The target is the bacterial protein Lmo1659: MITYYFNNKADDKGRHEVHERTCRYLPENKTEIGVFSSCQDAIRQAKLQHFQKEFDGCFWCSRSCHKG

The starting antibody Fv, with heavy (HC) and light (LC) chains each numbered sequentially: VH: EVQLVESGGGLVQPGGSLRLSCAASGFTFSSYYMNWVRQAPGKGLEWVGEIYPKSSFYTTHYAESVKGRFTISRDDSKNSLYLQMNSLKTEDTAVYYCARSPFTVVGGKIKILRDQPWGQGTTVTVSS VL: DIVMTQTPLSLSVTPGQPASISCKSSQSFVHKKILMLFNWVLQKPGQSPQRLIYEVSKRASGVPDRFSGSGSGTDFTLKISRVEAEDVGVYYCMQAPPTTTFGQGTKLEIK

Here is the predicted structure of the unmutated complex.
Amino acid sequence: MITYYFNNKADDKGRHEVHERTCRYLPENKTEIGVFSSCQDAIRQAKLQHFQKEFDGCFWCSRSCHKG
Amino acid sequence: EVQLVESGGGLVQPGGSLRLSCAASGFTFSSYYMNWVRQAPGKGLEWVGEIYPKSSFYTTHYAESVKGRFTISRDDSKNSLYLQMNSLKTEDTAVYYCARSPFTVVGGKIKILRDQPWGQGTTVTVSS
Amino acid sequence: DIVMTQTPLSLSVTPGQPASISCKSSQSFVHKKILMLFNWVLQKPGQSPQRLIYEVSKRASGVPDRFSGSGSGTDFTLKISRVEAEDVGVYYCMQAPPTTTFGQGTKLEIK
């Protein structure tokens, strides 16, 4: 299990990228989601807490959640 | 002018320990990912590991050949990068370079930098 | 784990002639984010390494335009249109980041 964050700035498609704490590309301006075993669980919780935001997995650390 | 200067190399016995330092100047050290790269005599370049900025929790990653034996740390107040080498093997004999990472992260996006500064290297010899 | 395989490992070139160095990656570099991570590095005799090419084809500061890089997928090429004596050294292909991985090097010598 690891801490997940989302980028406070949305990308070009209006999605906030989700990263593990250890991601090489972790943004400086970020919000902690919590501790999870998968990016799927982290994104599910992020949507519940921030229901007007959309989320995407980081290409590098959360590939299985990455839509592009 | 960007400068990186390694120090602390020397002769050490197998199983011994050694600590390398890299003094940085000419850039905002605390904002950059930093790397160690080594080169055994007559051989190619081998990445040793990296350390992240404070904003990324000083996370470290290591090459499998050194994992569990080497520890990278930094002291941003001294603009210094360190490599603690334990349980040294003859295979660790090399010139050790410190290098600034060829990228930065701006707004969560990778920005590839045109230039990558390297130090001049410090020599570690592991021999009985 | 990415393995980068360079060919040839050694190259002897008459001054003024072209040279070409290949690098094959064990993983595909088709995605735009992966392509931006491909580099070439030169280590001249007695010197520290220096970057030549970044993002597959972009030249670093001070690199002459006789150097060019290209490629995609698993195959990447560094070309020198006219080799000069100052071009001697060992050329490495490199992926960085997420982890830095080097090819085994290609030694360029003057005939």

All structures and outcomes here are computed, and none has been confirmed by experiment.

What does HC Tyr33His do to the starting design?

This swap is predicted to stabilize the complex and is kept. The starting design has no reliable binding mode, whereas the new CDR-H1 histidine lies against target Arg24 and hydrogen-bonds to its backbone. The smaller ring may fit a polar group where tyrosine cannot.

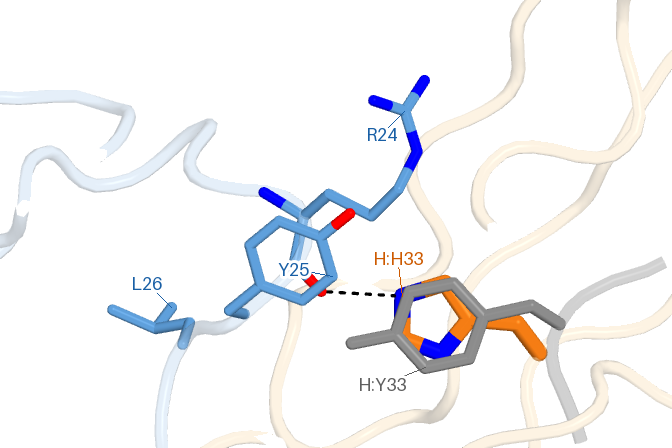
HC Tyr33His, with the old side chain in gray, the new one in orange, and target Arg24, Tyr25 and Leu26 in blue. Only one of the repeated predictions is pictured each time, with dashes for its possible hydrogen bonds; the text goes by what most predictions agree on, which may be fewer bonds.

How does HC Phe57Met compare with the best design so far?

It is a far poorer predicted binder and is dropped. In CDR-H2, the phenylalanine nestles among target Tyr5, Arg21, Leu26 and Lys30; with methionine, the antibody cannot be placed reliably. Methionine is also hydrophobic, so the ring's flat shape probably matters.

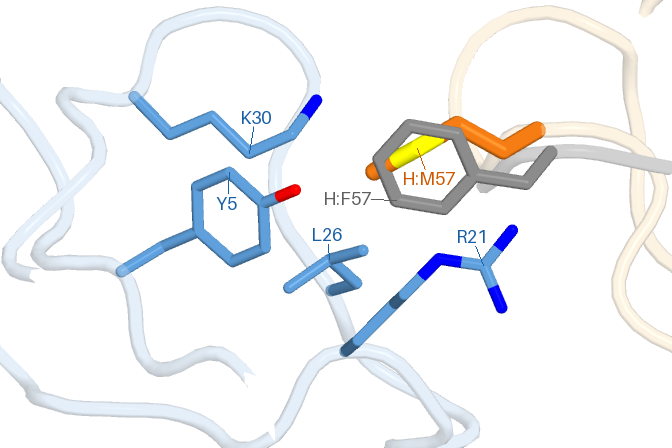
HC Phe57Met beside target Tyr5, Arg21, Leu26 and Lys30.

What follows from LC His31Tyr, in CDR-L1?

The swap is predicted to destabilize the complex, so histidine stays. Histidine rests against target Phe59, while the tyrosine mutant has no dependable placement. The larger ring may be hard to accommodate.

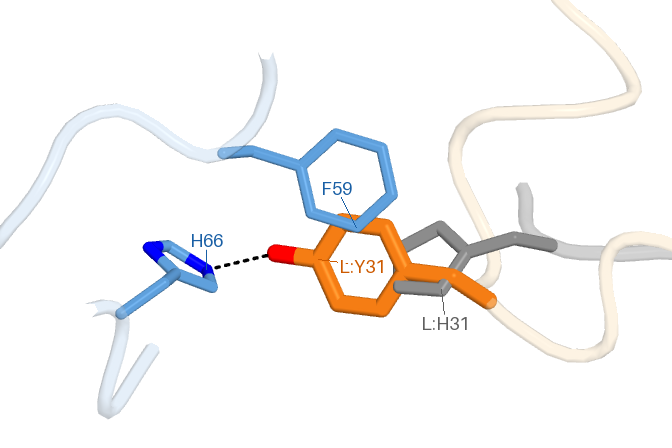
LC His31Tyr near target Phe59 and His66.

How does a small polar side chain fare in HC Phe57Ser?

Predicted binding is far poorer, and the mutant is discarded. The binding mode becomes uncertain, plausibly because serine cannot cover the target's Tyr5, Arg21, Leu26 and Lys30 as the ring does.

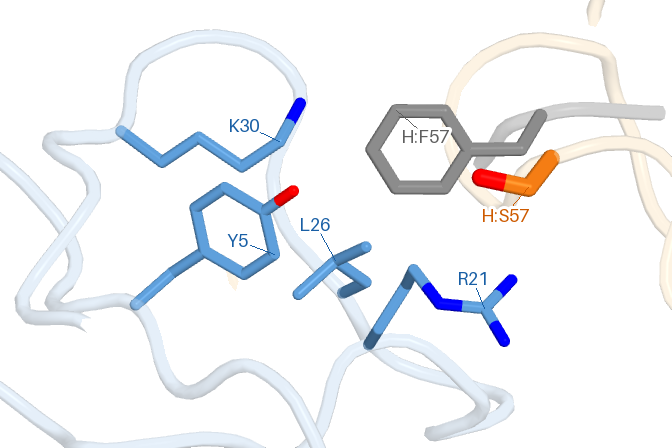
HC Phe57Ser with target Tyr5, Arg21, Leu26 and Lys30.

What about an acid there, HC Phe57Asp?

This is predicted to destabilize the complex severely, and phenylalanine remains. Aspartate could in principle pair with target Arg21 or Lys30, yet no convincing arrangement emerges. Those residues may offer mainly their hydrocarbon stems to this position.

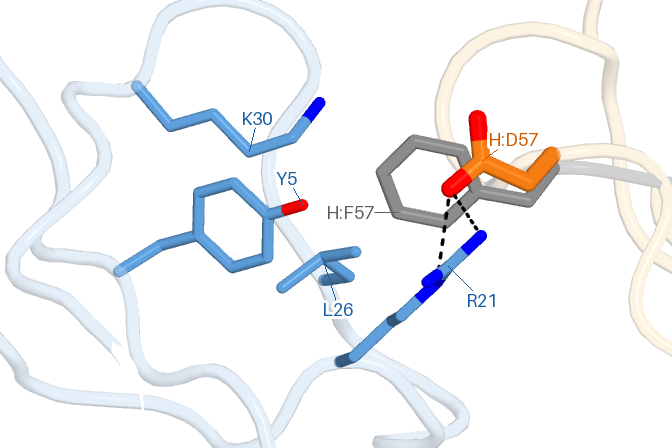
HC Phe57Asp among target Tyr5, Arg21, Leu26 and Lys30.

What does an acid do in CDR-L3, as LC Thr100Asp?

The mutant is a better predicted binder and becomes the best design so far. Neither threonine nor aspartate touches the target consistently, so the contacts do not explain the gain.

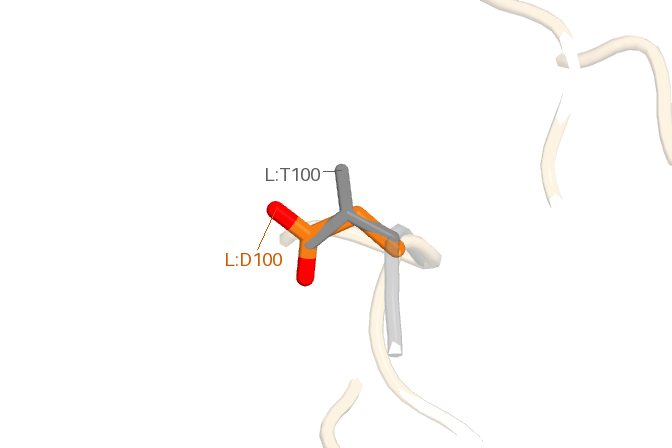
LC Thr100Asp, with no target residue near enough to draw.

With LC Asp100 in place, how does HC Phe57Asp fare?

Again it is a far poorer predicted binder and is set aside. Replacing the ring that meets target Tyr5, Arg21, Leu26 and Lys30 still leaves the docking unresolved.

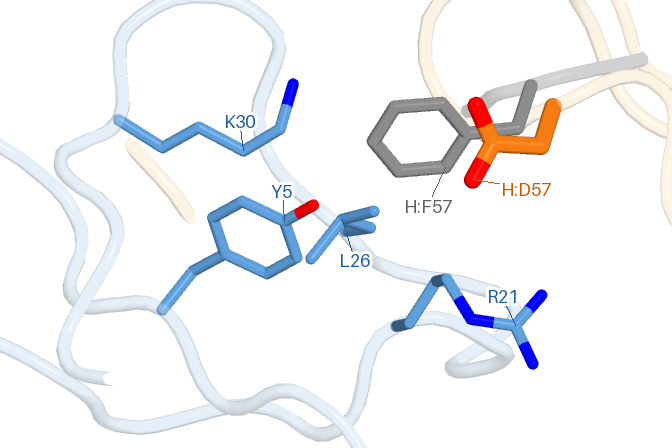
HC Phe57Asp and target Tyr5, Arg21, Leu26 and Lys30.

What is the effect of a longer acid, HC Phe57Glu?

A large destabilization is predicted, and the swap is rejected. Glutamate reaches farther than aspartate but gives no trustworthy binding mode either. Reach apparently cannot replace phenylalanine's broad nonpolar face.

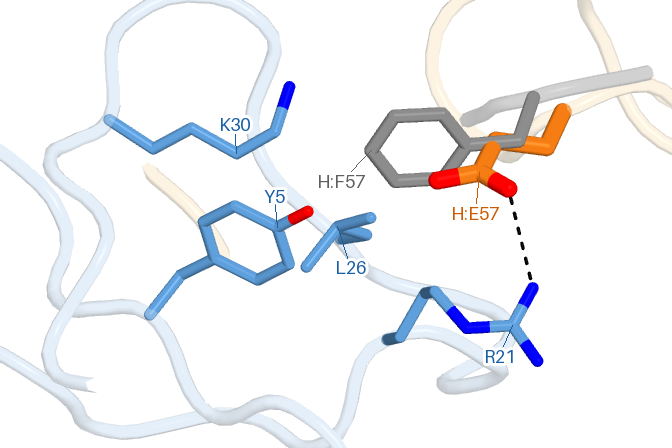
HC Phe57Glu next to target Tyr5, Arg21, Leu26 and Lys30.

And the opposite charge, HC Phe57Arg?

This mutant is also a far poorer predicted binder and is dropped. Its placement is uncertain. Repulsion from target Arg21 and Lys30 could contribute, but lost aromatic packing better explains why hydrophobic, polar, acidic and basic replacements all suffer.

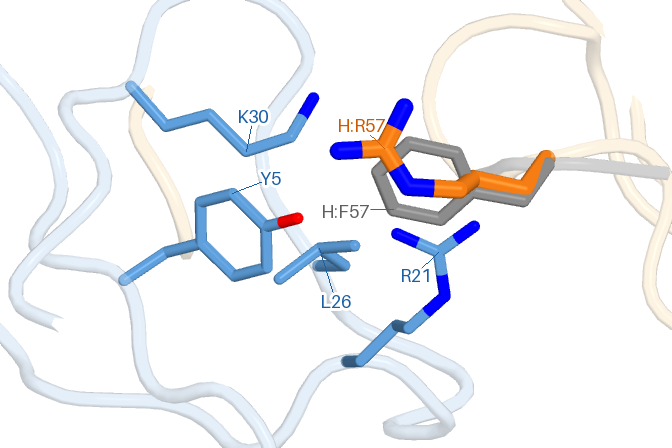
HC Phe57Arg laid onto the earlier design's pose, with target Tyr5, Arg21, Leu26 and Lys30.

What happens with LC His31Met + LC Pro97Tyr?

Predicted stability is about unchanged, and neither swap is kept. LC Met31 meets target Phe59 as histidine does. In CDR-L3, LC Pro97 leans on target Tyr25, whereas tyrosine lies against target Trp60 and hydrogen-bonds to target Arg63.

Elsewhere, HC Ser56 gains contact with target Leu26 and LC Asp100 forms a salt bridge to target Arg24, while HC Lys109 loses its bridge to target Asp12. The gains and losses may cancel.

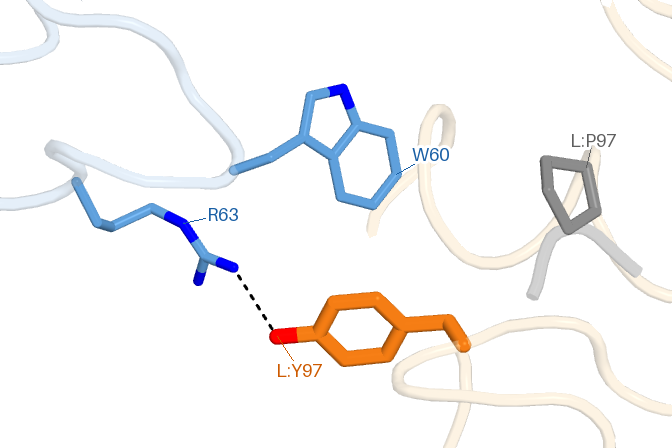
LC Pro97Tyr with target Trp60 and Arg63, the old binder laid onto the new pose.

How does HC Pro53Lys + LC Ile34Ala turn out?

The pair is predicted to stabilize the complex, and both swaps carry forward. HC position 53, in CDR-H2, makes no lasting target contact before or after, and LC position 34, in CDR-L1, touches target Phe59 either way.

Salt bridges appear elsewhere, joining LC Lys33 to target Glu17 and LC Asp100 to target Arg24. The loops may settle differently, though neither swap can be credited alone.

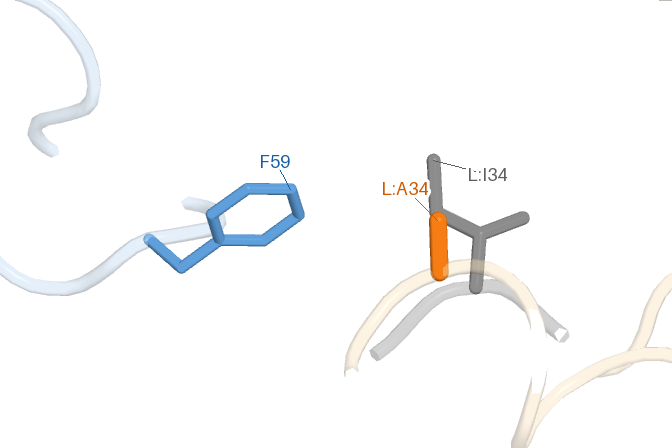
LC Ile34Ala beside target Phe59.

What does HC Glu50Arg do in CDR-H2?

It is predicted to destabilize the complex greatly, so glutamate stays. Glutamate forms a salt bridge with target Arg24, and the mutant has no reliable docking. Arginine probably turns that attraction into repulsion.

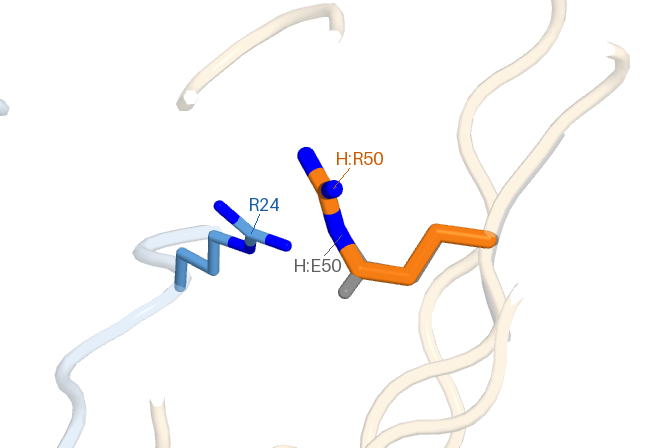
HC Glu50Arg laid onto the earlier design's pose, with target Arg24.

How does HC Phe57Ser behave on the current best design so far?

It remains a far poorer predicted binder and is not kept. Serine makes no consistent contact where the ring meets target Tyr5, Arg21, Leu26 and Lys30. HC Tyr52 gains hydrogen bonds to the backbone of target Thr22 and Arg24, and the HC Gly108 backbone bonds to target Asn7, but these evidently do not compensate.

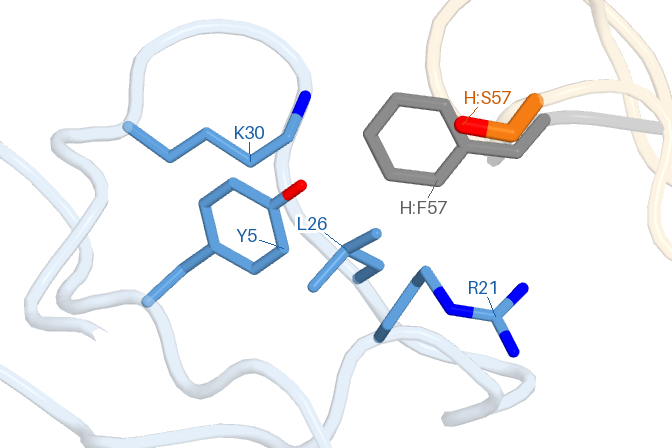
HC Phe57Ser shown with target Tyr5, Arg21, Leu26 and Lys30.

What comes of HC Thr59Phe + LC Pro98Glu?

Predicted binding holds roughly level, and the pair is left behind. In CDR-H2, phenylalanine keeps threonine's contact with target Thr22 and adds target Arg21. In CDR-L3, proline sits against target Trp60, whereas glutamate only grazes target Arg24. Packing gained by one chain may offset packing lost by the other.

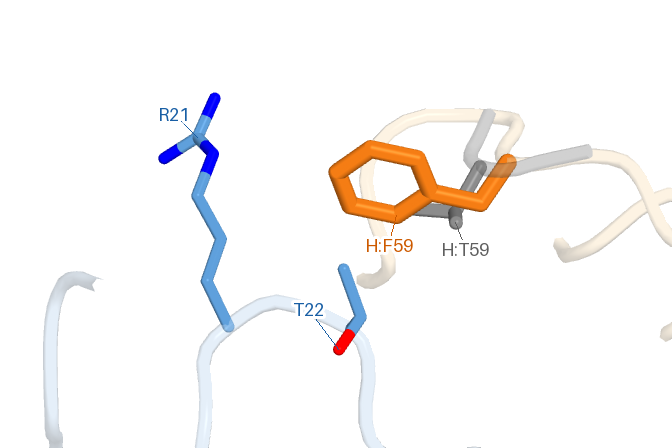
HC Thr59Phe near target Arg21 and Thr22.

What is the result of HC His33Asn?

The mutant is a poorer predicted binder, so histidine is retained. Histidine both presses against target Arg24 and hydrogen-bonds to its backbone, while asparagine hardly reaches it. A new bond from the LC Pro98 backbone to that arginine does not make up the difference. Histidine's size, between asparagine and tyrosine, seems to suit the site.

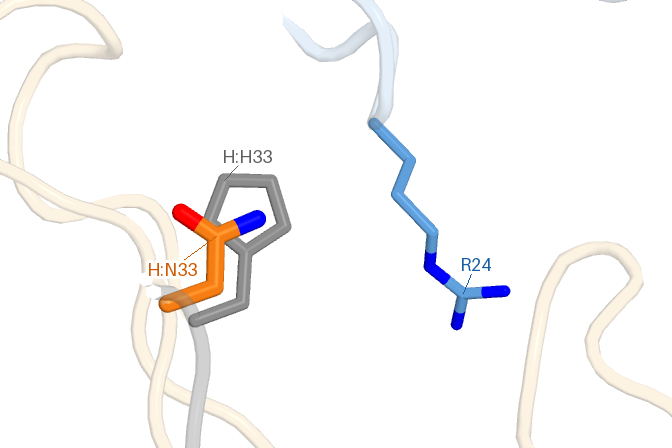
HC His33Asn beside target Arg24.

How does LC Pro97Gly affect the complex?

It is predicted to stabilize it, and the swap is adopted. Proline's packing against target Arg24 and Tyr25 gives way to hydrogen bonds from the glycine backbone to both. Glycine's flexibility and free amide may allow this closer polar fit. The HC Gly107 backbone also bonds to target Asn7 and LC Leu37 meets target Tyr25, although HC Lys109 loses its salt bridge to target Asp12.

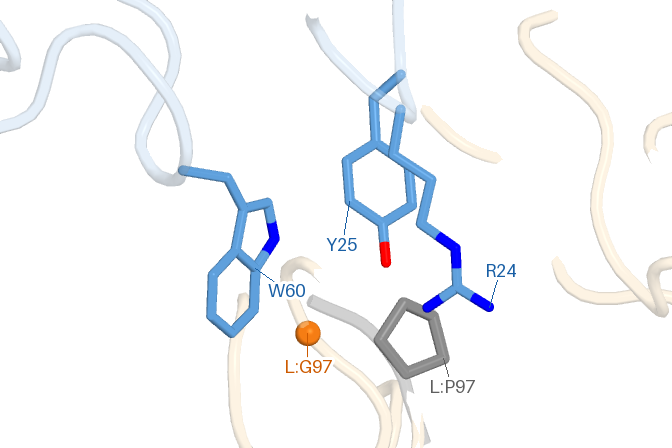
LC Pro97Gly with target Arg24, Tyr25 and Trp60.

What does restoring threonine with LC Asp100Thr do?

The swap is predicted to destabilize the complex, and aspartate stays. Aspartate now forms a salt bridge with target Arg24, which threonine merely brushes, suggesting that the charge matters. HC Val105 also loses contact with target Pro27, and HC Gly107 its bond to target Asn7. The bridge from HC Lys109 to target Asp12 returns, and the LC Ala96 backbone bonds to target Arg24 and Tyr25, without recovering the loss.

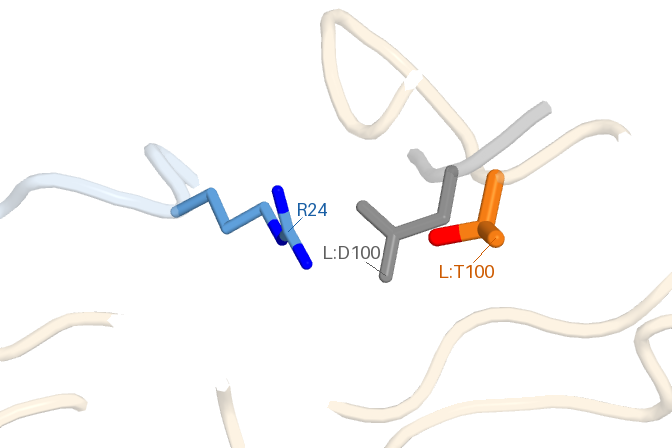
LC Asp100Thr near target Arg24.

The best design overall carries HC Tyr33His + HC Pro53Lys + LC Ile34Ala + LC Pro97Gly + LC Thr100Asp. It is a far better predicted binder than the start, with a confidently modelled interface.

Its sequences are: VH: EVQLVESGGGLVQPGGSLRLSCAASGFTFSSYHMNWVRQAPGKGLEWVGEIYKKSSFYTTHYAESVKGRFTISRDDSKNSLYLQMNSLKTEDTAVYYCARSPFTVVGGKIKILRDQPWGQGTTVTVSS VL: DIVMTQTPLSLSVTPGQPASISCKSSQSFVHKKALMLFNWVLQKPGQSPQRLIYEVSKRASGVPDRFSGSGSGTDFTLKISRVEAEDVGVYYCMQAGPTDTFGQGTKLEIK

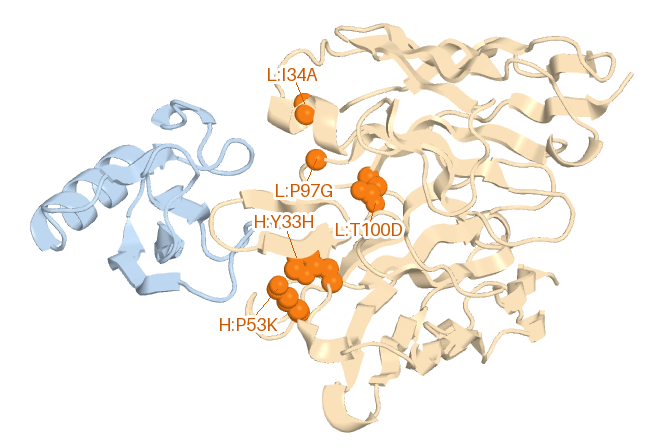
The whole final complex, with the target pale blue, the binder pale orange and side chains that differ from the start as orange spheres.

The predictions favor a binder that surrounds target Arg24. Acids at HC 50 and LC 100 pair with its charge, histidine at HC 33 bonds to its backbone, and glycine at LC 97 offers backbone hydrogen bonds to it and to target Tyr25. They also strongly favor phenylalanine at HC 57, against target Tyr5, Arg21, Leu26 and Lys30.

Around these anchors, hydrophobic HC Phe103, Val105 and Ile110 and LC Leu37 cover target Tyr25, and LC Lys33 pairs with target Glu17, though no swap tests them. LC His31 meets target Phe59, while LC Ala34 and Pro98 meet target Trp60. LC Ala34 is supported only together with HC Lys53.

The predictions argue against nonaromatic side chains at HC 57, a positive charge at HC 50, loss of the acid at LC 100, tyrosine or asparagine at HC 33, and tyrosine at LC 31.